# Side-chain substitutions in a minibinder against a Sulfolobaceae nucleotide pyrophosphatase

## The target surface

The binder covers a patch of a Sulfolobaceae nucleotide pyrophosphatase where helices meet neighbouring strands and loops. Phenylalanine, leucine and threonine side chains form a largely nonpolar floor, bordered by charged residues and accessible backbone groups. The starting design is a helical minibinder of 73 residues. All structures and binding changes described here come from computational prediction, not from measurement.

Target sequence: MKPLLLGIDGLSYTSFMKCNPRFLLTLFSTTFRGVVVNRKPQHPASSWLSVLEMTEIKDNKFIKVDETPKLLKDTNAVAINLPISNPTYGEVSIPYNDGVSAKDEIDKVVNSILEELEDRPVIADISALDRLLHNSQTNKCELYKEIDDAVKKILHKADEFILFSPYGEPKSDQLCDHEDYGVYISTVPRPNEHDVVKLPEIGLLFKRVVTQS

Starting binder sequence: MSPREIIDAIAAMARTVPGGKTDAVLRQAQRAVDSDDEFLEEILEGFDEDEDEEIRILSRFARRYLRRRPGRR

Structure prediction before any mutation:
């Protein structure tokens, strides 16, 4: 299996403990864990572009993708459901709103990851938690369980992975408004021992994992 | 993360498996708490054949972490 970079947008520590996603909690405890720190504005597009361009980007809107982002070019990775544009960019492309169910997005993303990961590095996102929690209409802990089950399916096959949230839980209906702290889980040791991880560092680390194999 | 934390996490998961091997996992975890990383890796390797898929996955990644963590050569 090739390396996987997986986003679970909106995965926060407080809901992580309250909702008790058991597989993810155990995984967090038994891997190179950390905290992603991302200050406002925390728009999905700029946050993900900071990873994909391996440098901090602070725009607060979706882009039109005219050029393949640098990390995707450098690794030859498959992009799946990346929230840099609306609809999302890559093999799975969905509207970034509350109209697509969590199950529908998750099933498509999981199947696409498992289809591609034997042959190519994968950069993928599950945006359901972030998309749906901006509007406060969803059973949060049920979403956490669906995500927990999805990650278990993926990691049955995956070998090297970095799993992260670019920020914490949505704080309002504004896409740029989140808690500053996302969960980070990885099989890959970091060059430094600090628990704090910046978004550009995730991109650089994934590039290193892919190119050193 | 310490070996004890790893064992406690795996043991807690084993306790929730219906008809599971809770007592055997707890005895293995107790031995690992009292020993070095090589013994803990041997215990976790024994979980590779566990009937519970979740335990197999978590054991595989916990062993990888133990091999790669600072101070492990």
């Amino acid at each position: 299996m090739k390396p996987l970079l997986l986003g679970i947008d909106g995965l926060s520590y407080t809901s992580f403990m309250k909702c008790n996603p058991r597989f993810l909690l155990t995984l967090f405890s038994t891997t190179f864990r950390g905290v992603v720190v991302n200050r406002k504005p925390q728009h999905p597009a700029s946050s993900w572009l900071s990873v994909l361009e391996m440098t901090e980007i602070k725009d607060n809107k979706f882009i039109k993708v005219d050029e393949t982002p640098k990390l995707l070019k450098d690794t030859n990775a498959v992009a799946i459901n990346l929230p840099i544009s609306n609809p999302t960019y890559g093999e799975v492309s969905i509207p970034y709103n509350d109209g697509v169910s969590a199950k529908d997005e998750i099933d498509k993303v999981v199947n696409s990851i498992l289809e591609e990961l034997e042959d190519r590095p994968v950069i993928a996102d599950i945006s359901a938690l972030d998309r749906l929690l901006h509007n406060s209409q969803t059973n949060k802990c049920e979403l956490y369980k669906e995500i927990d089950d999805a990650v278990k399916k993926i990691l049955h096959k995956a070998d090297e992975f970095i799993l992260f949230s670019p920020y914490g839980e949505p704080k309002s209906d504004q896409l740029c408004d989140h808690e500053d702290y996302g969960v980070y889980i990885s099989t890959v040791p970091r060059p430094n021992e600090h628990d704090v991880v910046k978004l550009p560092e995730i991109g650089l680390l994934f590039k290193r994992v892919v190119t050193q194999s | 993360m310490s070996p004890r934390e790893i064992i406690d996490a795996i043991a807690a998961m084993a306790r929730t498996v219906p008809g599971g091997k809770t007592d055997a996992v707890l005895r293995q975890a107790q031995r690992a708490v009292d020993s070095d990383d090589e013994f803990l890796e041997e215990i976790l390797e024994g979980f590779d054949e566990d009937e519970d898929e979740e335990i197999r996955i978590l054991s595989r990644f916990a062993r990888r972490y133990l091999r790669r963590r600072p101070g492990r050569r």

At the start, the binder's helix 3 supplies most of the interface. Its Ile57, Leu58 and Phe61 cover the target's Phe23, Leu27 and Leu155, while its Glu54, Arg64 and Arg68 form salt bridges along the border. Helix 1 contributes Ile6, against target Thr30, and Met13, against target Arg22 and Thr26. Every substitution is in the binder, and each variant is built from, and compared with, the best design so far.

## Helix 1 and the contact face of helix 3

Arg4Gln is predicted to leave binding essentially unchanged. Neither arginine nor glutamine at this helix 1 position holds a steady contact with the target, which may explain why removing the charge matters little. Binder Met1 picks up a contact with target Thr31, but the starting design is retained.

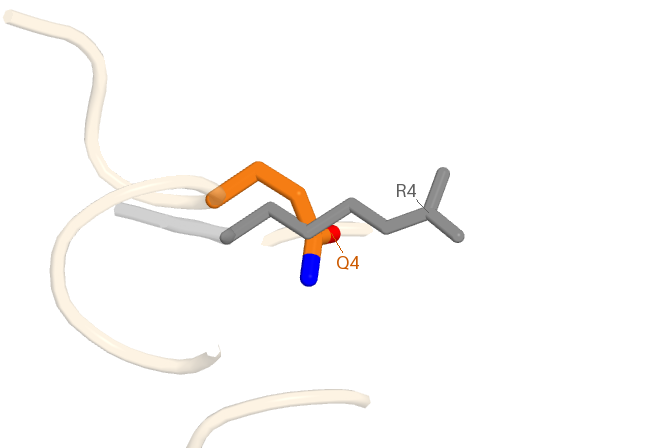
Arg4Gln is shown with the old side chain in gray and the new one in orange; target residues, blue in close-ups, are too distant to appear here. Each close-up shows one of several predicted models, with close polar atoms joined by dashes; a bond that most other predictions lack is treated as absent in the text.

Ala12Trp/Arg60Val is predicted to diminish binding sharply. Binder Ala12 has no stable partner, whereas Arg60 hydrogen bonds to the backbone of target Leu155 and Ala158. The variant cannot be placed reliably on the target. Valine has no side-chain donor for those bonds and tryptophan adds considerable bulk, so either substitution could be responsible.

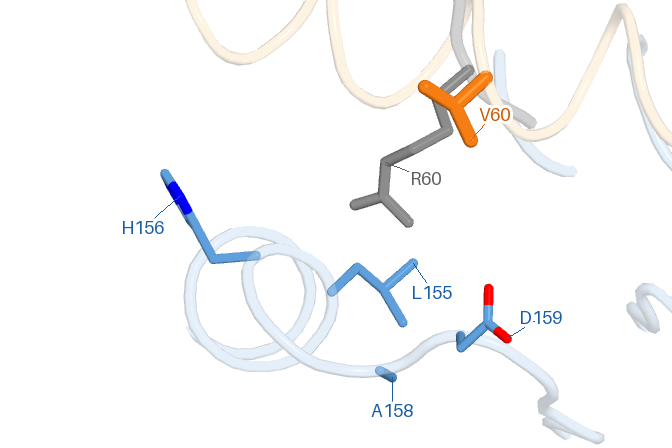
Arg60Val is shown beside target Leu155, His156, Ala158 and Asp159.

Ile57Phe/Leu58Tyr is also predicted to diminish binding greatly. Beforehand, binder Ile57 rests against target Phe23, Leu155 and His156, and binder Leu58 against target Phe23, Thr26 and Leu27. No dependable bound arrangement emerges afterwards. Adjacent aromatic rings may be too bulky for a surface that accommodates the smaller aliphatic side chains.

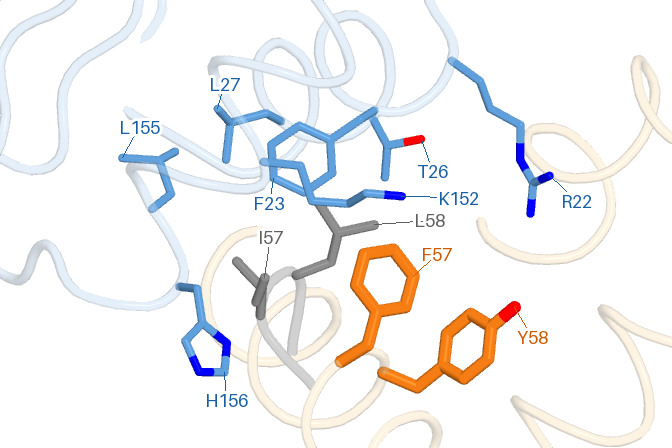
Ile57Phe/Leu58Tyr is shown among target residues including Phe23, Thr26, Leu27, Leu155 and His156.

Arg4Gln/Ala11Asp is predicted to boost binding, and becomes the best design so far. Where binder Ala11 has no steady contact, Asp11 forms a hydrogen bond with target Ser29 and a salt bridge with target Arg33. Binder Gln4 only grazes target Asp195. The binder also shifts, bringing its Pro3 onto target Val35 and Val196 and its Ile6 onto target Tyr13. Because Arg4Gln alone is neutral, the gain probably comes from the aspartate, whose carboxylate may anchor helix 1 in this new position.

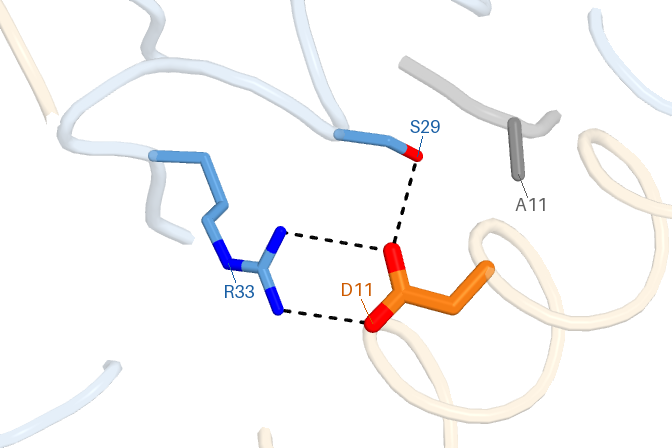
Ala11Asp is shown with target Ser29 and Arg33.

With Glu54Ile/Ile57Trp, predicted binding diminishes steeply. Binder Glu54 ordinarily lies against target Phe23 and forms a salt bridge with target Lys152, which isoleucine cannot do. Tryptophan may also crowd the space beside target Phe23, Leu155 and His156. The variant's placement is too uncertain to distinguish these effects.

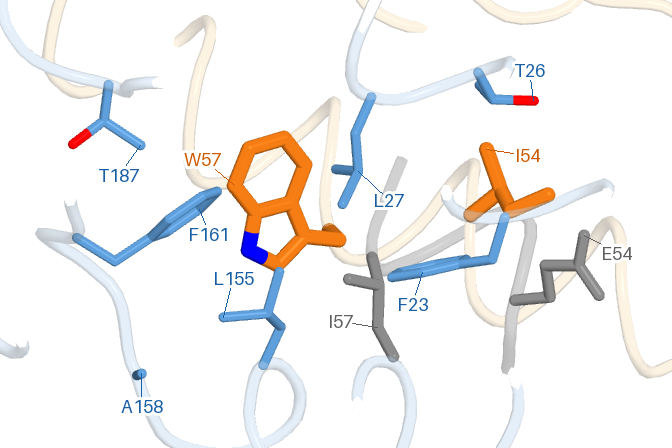
Glu54Ile/Ile57Trp is shown near target residues including Phe23, Leu27, Leu155 and Phe161.

## Polar contacts and the edges of the site

Asp11Gln/Arg68His is predicted to diminish binding severely, and no reliable complex is obtained. Glutamine removes the charge that pairs binder Asp11 with target Arg33. Binder Arg68 lies along target Phe32 and Pro189, pairs with target Glu160 and hydrogen bonds to the backbone of target Thr187; the shorter, mostly neutral histidine is unlikely to do all of this. Both helices plausibly lose an anchor.

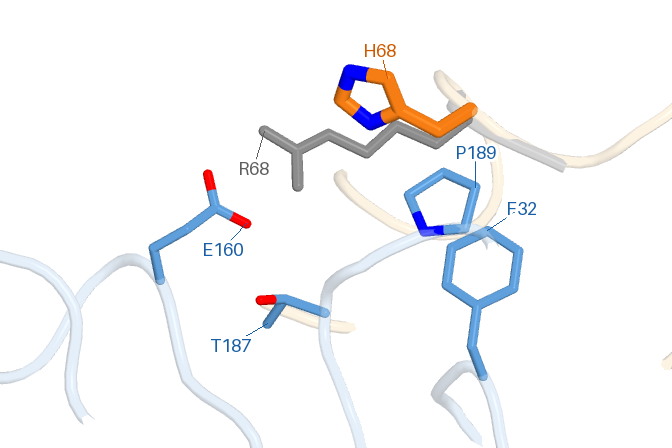
Arg68His is shown with target Phe32, Glu160, Thr187 and Pro189.

For Ile7Arg/Pro18Glu, the prediction is greatly diminished binding. Binder Ile7 sits against target Phe28, Gly34, Val35 and Asp195, but arginine keeps only Asp195, with which it forms a salt bridge. Binder position 18 retains its backbone hydrogen bond to target Arg22. Elsewhere, binder Val17 gains target Leu25, while binder Met13 and Arg69 lose target Asn20 and Phe32, respectively. The new ion pair seems a poor exchange for nonpolar packing, although Glu18 may share the responsibility.

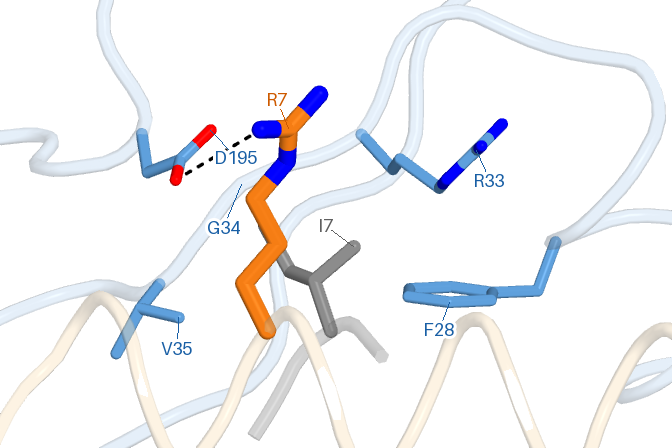
Ile7Arg is shown beside target Phe28, Arg33, Gly34, Val35 and Asp195.

Ile57Gly/Tyr65Leu is expected to diminish binding by a wide margin, and the binder's position becomes uncertain. Glycine removes the side chain that covers target Phe23, Leu155 and His156, and it tends to destabilize helices. Leucine replaces the broad ring lying over target Thr30, Thr31 and Phe32. Either loss could loosen helix 3.

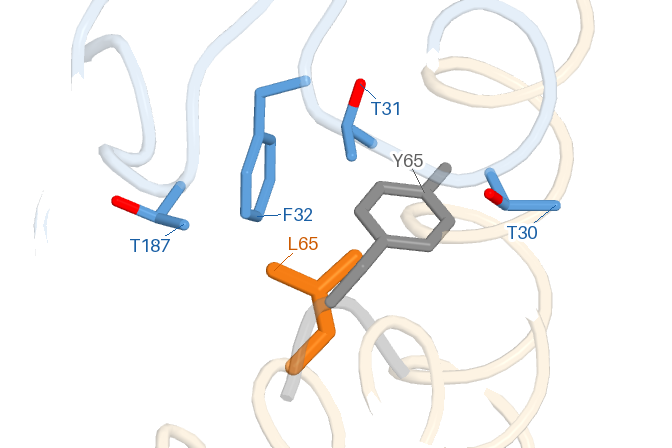
Tyr65Leu is shown with target Thr30, Thr31, Phe32 and Thr187.

Pro3Glu/Glu53Gln is predicted to diminish binding. Binder position 3 moves from target Val35 and Val196 to Val37 and Tyr181, and binder Gln53 still touches target His156 but lacks the glutamate's hydrogen bond. Contacts along helix 1 rearrange: its Ile10 and Ala14 gain target Arg33 and Phe28, its Ile7 loses target Phe28 and Val35, and its Met13 loses target Asn20. Binder Asp11 also approaches the like-charged target Asp195. Together these changes suggest a less favorable seating of the helix.

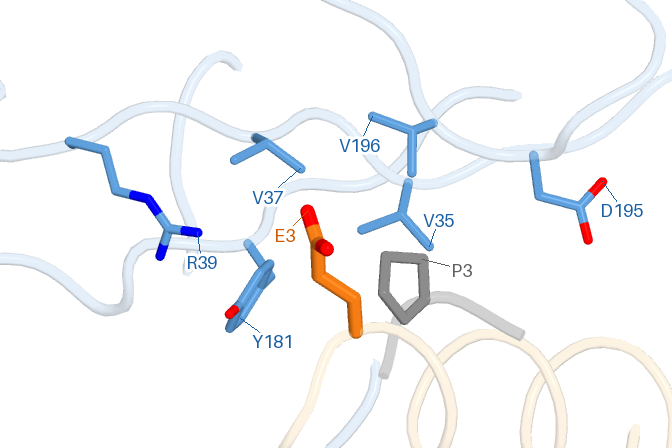
Pro3Glu is shown among target residues including Val35, Val37, Tyr181 and Val196.

## Around the target's Arg22–Thr30 segment

Pro18Phe/Leu58Arg diminishes predicted binding. Binder Phe18 meets target Thr26 in place of the backbone hydrogen bond to target Arg22. Binder Arg58 keeps target Thr26 but gives up the leucine's contacts with target Phe23 and Leu27. Binder Arg60 gains a salt bridge to target Asp159, and binder Thr22 loses its packing against target Thr26. A charge introduced over the nonpolar floor is a plausible cause, though it is not tested alone.

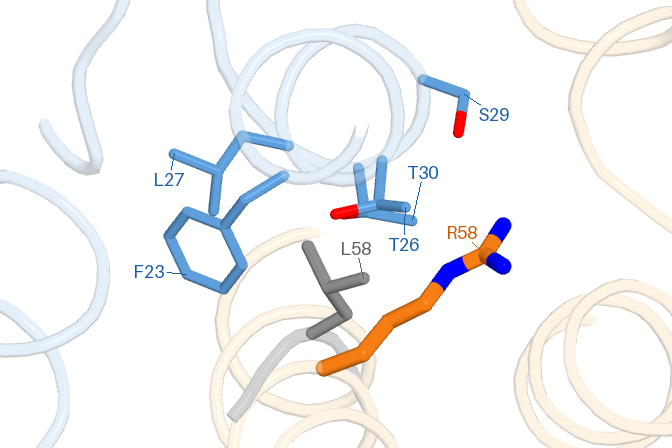
Leu58Arg is shown with target Phe23, Thr26, Leu27, Ser29 and Thr30.

Pro18Phe/Lys21Phe is predicted to boost binding, and both substitutions are carried forward. Binder Phe18 packs against target Arg22 and Thr26, replacing the backbone hydrogen bond. Binder Phe21 also reaches target Thr26, where the lysine has no steady partner, although binder Thr22 again loses its packing there. The rings probably help by covering the threonine's methyl group and the arginine's aliphatic stem. Neither can be credited alone, but Phe18 is evidently tolerated here, which adds to the suspicion on Leu58Arg in the preceding variant.

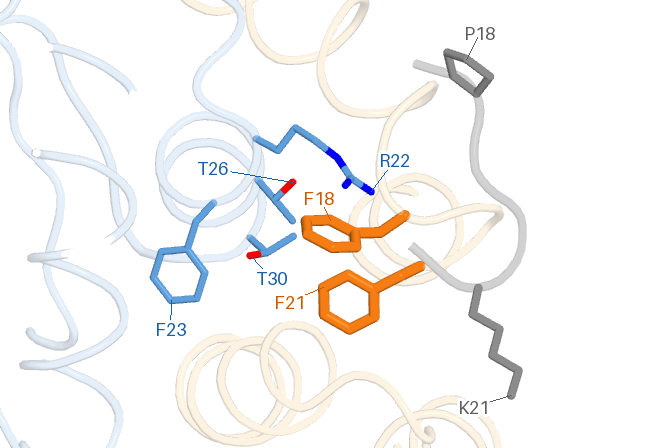
Pro18Phe/Lys21Phe is shown beside target Arg22, Phe23, Thr26 and Thr30.

Ala9Ile/Ala14Tyr is predicted to diminish binding drastically. Binder Ala9 lightly brushes target Met17, and binder Ala14 just reaches target Leu25, Thr26 and Ser29. With the larger residues, no trustworthy placement is found. These alanines may occupy places where helix 1 passes too close to the target to admit more bulk.

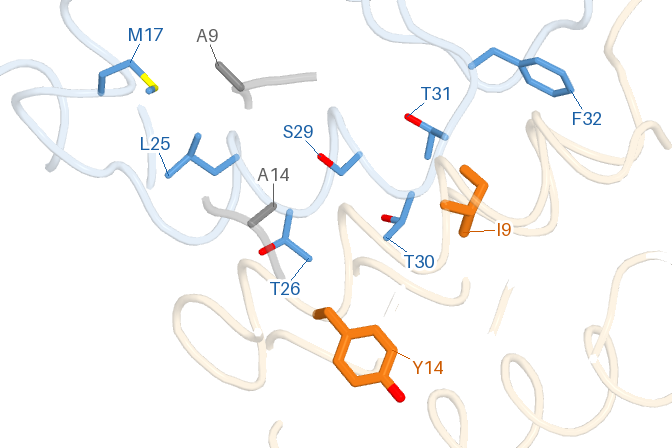
Ala9Ile/Ala14Tyr is shown near target residues including Met17, Leu25, Thr26 and Ser29.

Ala62Ile/Tyr65Ile is computed to diminish binding. Binder Ile62 makes fuller contact with target Thr30 than alanine does, while binder Ile65 keeps target Thr31 and Phe32 and exchanges Thr30 for Thr187. Binder Phe18, Thr22 and Leu26 gain contacts, but binder Glu53 loses its hydrogen bond to target His156, and binder Arg64 its salt bridge to target Asp159. The β-branched side chains may disturb helix 3 enough to outweigh the added packing.

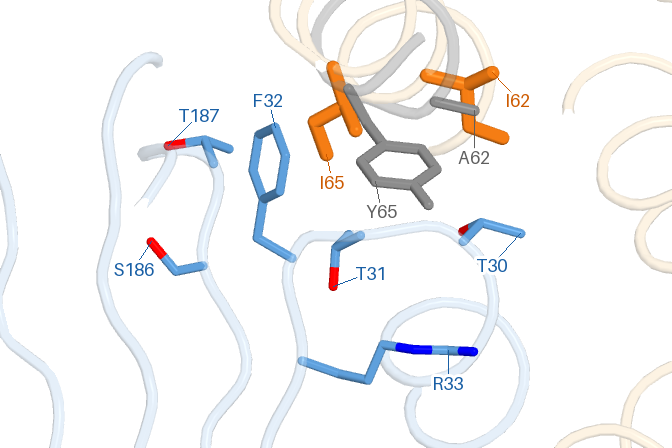
Ala62Ile/Tyr65Ile is shown among target residues including Thr30, Thr31, Phe32 and Thr187.

Thr22Leu is predicted to boost binding and joins the best design so far. Binder Thr22 only skims target Thr26, Ser29 and Thr30, whereas leucine settles against Ser29. As the sole substitution, it accounts for the gain, probably because its longer nonpolar side chain closes a gap. Leucine's greater helix propensity may also help.

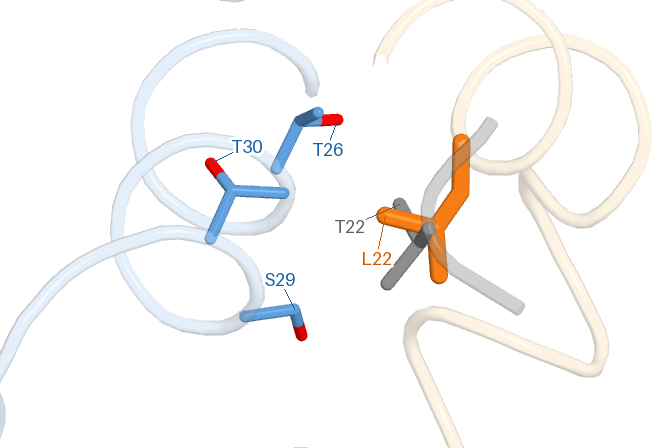
Thr22Leu is shown with target Thr26, Ser29 and Thr30.

On its own, Ile57Phe is predicted to diminish binding sharply. The ring keeps target Phe23 and Leu155 but trades His156 for Leu27, and binder Phe61 gains target Thr31. On helix 1, binder Phe18 loses target Asn20, and binder Phe21 loses target Arg22 and Thr26. The bulkier side chain appears to disturb the fit well beyond its own site. Together with the paired variants carrying phenylalanine, tryptophan or glycine here, this suggests that position 57 depends on size and shape as well as hydrophobicity.

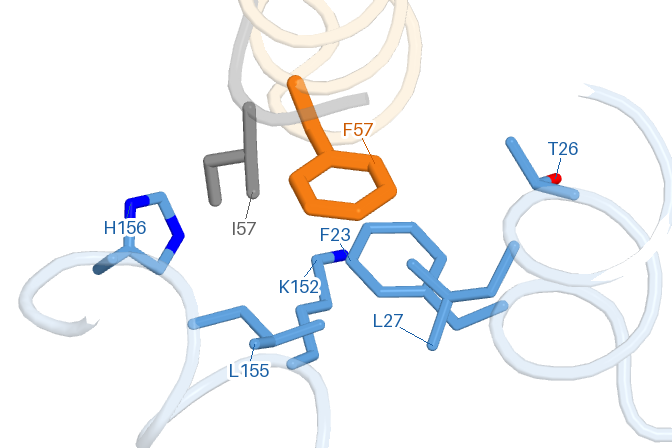
Ile57Phe is shown beside target Phe23, Thr26, Leu27, Lys152, Leu155 and His156.

## The periphery and the face of helix 1

Arg27Glu/Ile43Leu is predicted to diminish binding. Neither binder position, in helix 1 and helix 2 respectively, contacts the target steadily before or after substitution, so the contacts do not explain the result.

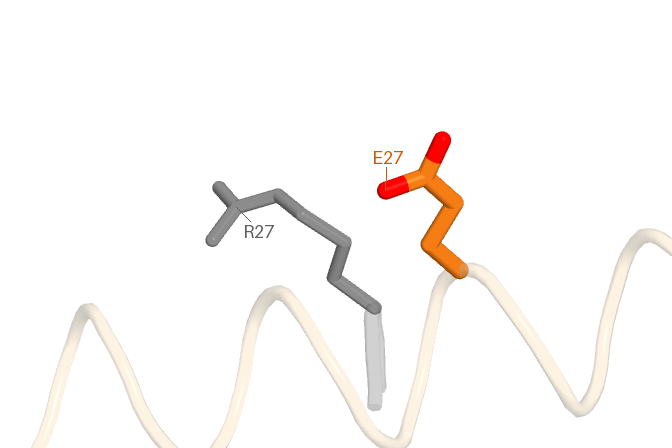
Arg27Glu is shown with no target residue near enough to be drawn.

Glu53Gly/Pro70Asn leaves predicted binding about the same and is not retained. Binder Glu53 by now only grazes target His156, and binder Pro70 lies against target Glu193. Both contacts disappear, as do those of binder Arg68 with target Pro189 and binder Arg69 with target Phe32. These outlying contacts seem to contribute little.

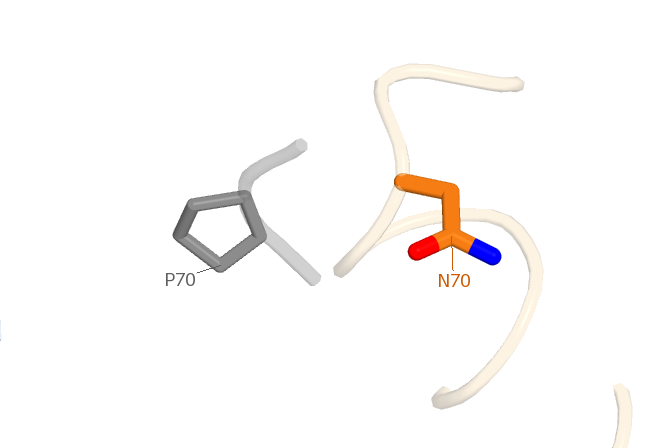
Pro70Asn is shown without target residues, none being within drawing range.

With Ile6Val/Phe21Tyr, binding is predicted to diminish. Both positions keep their partners: target Tyr13, Val35 and Tyr181 for binder Val6, and target Arg22 and Thr26 for binder Tyr21. Binder Met1 gains contacts with target Tyr13 and Tyr181, but binder Ile10, Phe61 and Ala62 lose target Met17, Asp159 and Thr30, respectively. The shorter valine or the added hydroxyl may subtly alter the fit, though the local contacts give no clear cause.

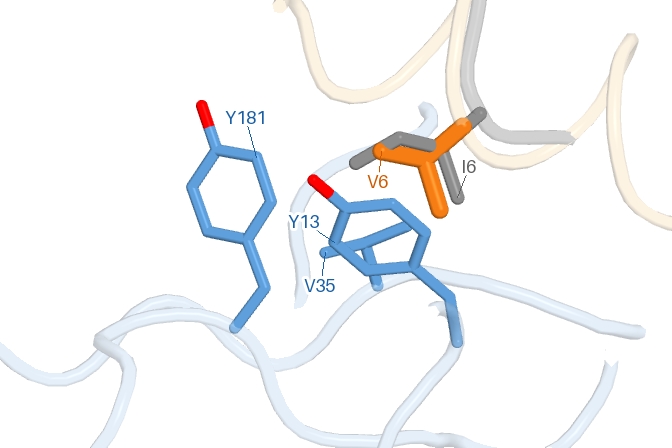
Ile6Val is shown with target Tyr13, Val35 and Tyr181.

## The complete interface

The best design overall carries Arg4Gln/Ala11Asp/Pro18Phe/Lys21Phe/Thr22Leu. Together these substitutions, all in helix 1, are predicted to boost binding greatly over the starting design, and the interface is modelled with confidence.

Final binder sequence: MSPQEIIDAIDAMARTVFGGFLDAVLRQAQRAVDSDDEFLEEILEGFDEDEDEEIRILSRFARRYLRRRPGRR

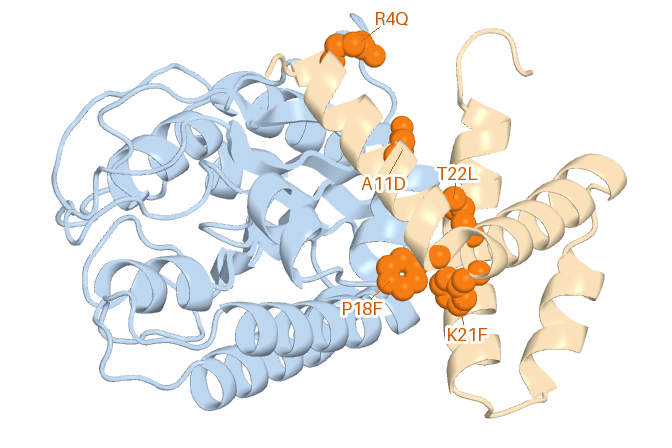
The whole final complex is shown with the target in pale blue, the binder in pale orange and the side chains that differ from the start as orange spheres.

On this target, the predictions favor a binder that engages with both helix 1 and helix 3. On helix 3, they favor keeping aliphatic Ile57 and Leu58 over target Phe23, Leu27 and Leu155, and aromatic Tyr65 against target Thr30, Thr31 and Phe32. Binder Phe61, which is never varied, covers target Leu155 and Phe161. Charged side chains line this core: binder Glu54 pairs with target Arg22 and Lys152, binder Arg60 hydrogen bonds to the target backbone, and binder Arg64 and Arg68 meet the acidic edge formed by target Asp159 and Glu160.

On helix 1, the favored design lays nonpolar Pro3, Ile6, Ile7, Ile10 and Met13 across the patch containing target Tyr13, Phe16, Phe28 and Val35. It offers a carboxylate at position 11 to target Ser29 and Arg33, phenylalanines at positions 18 and 21 around target Arg22 and Thr26, and leucine at position 22 against target Ser29.

The clearest predicted liability is an aromatic ring at binder position 57. Paired substitutions also argue, less directly, against charge at positions 3, 7 and 58, extra bulk at positions 9 and 14, aliphatic replacements for Tyr65, and removal of the charged side chains at positions 11, 54, 60 and 68.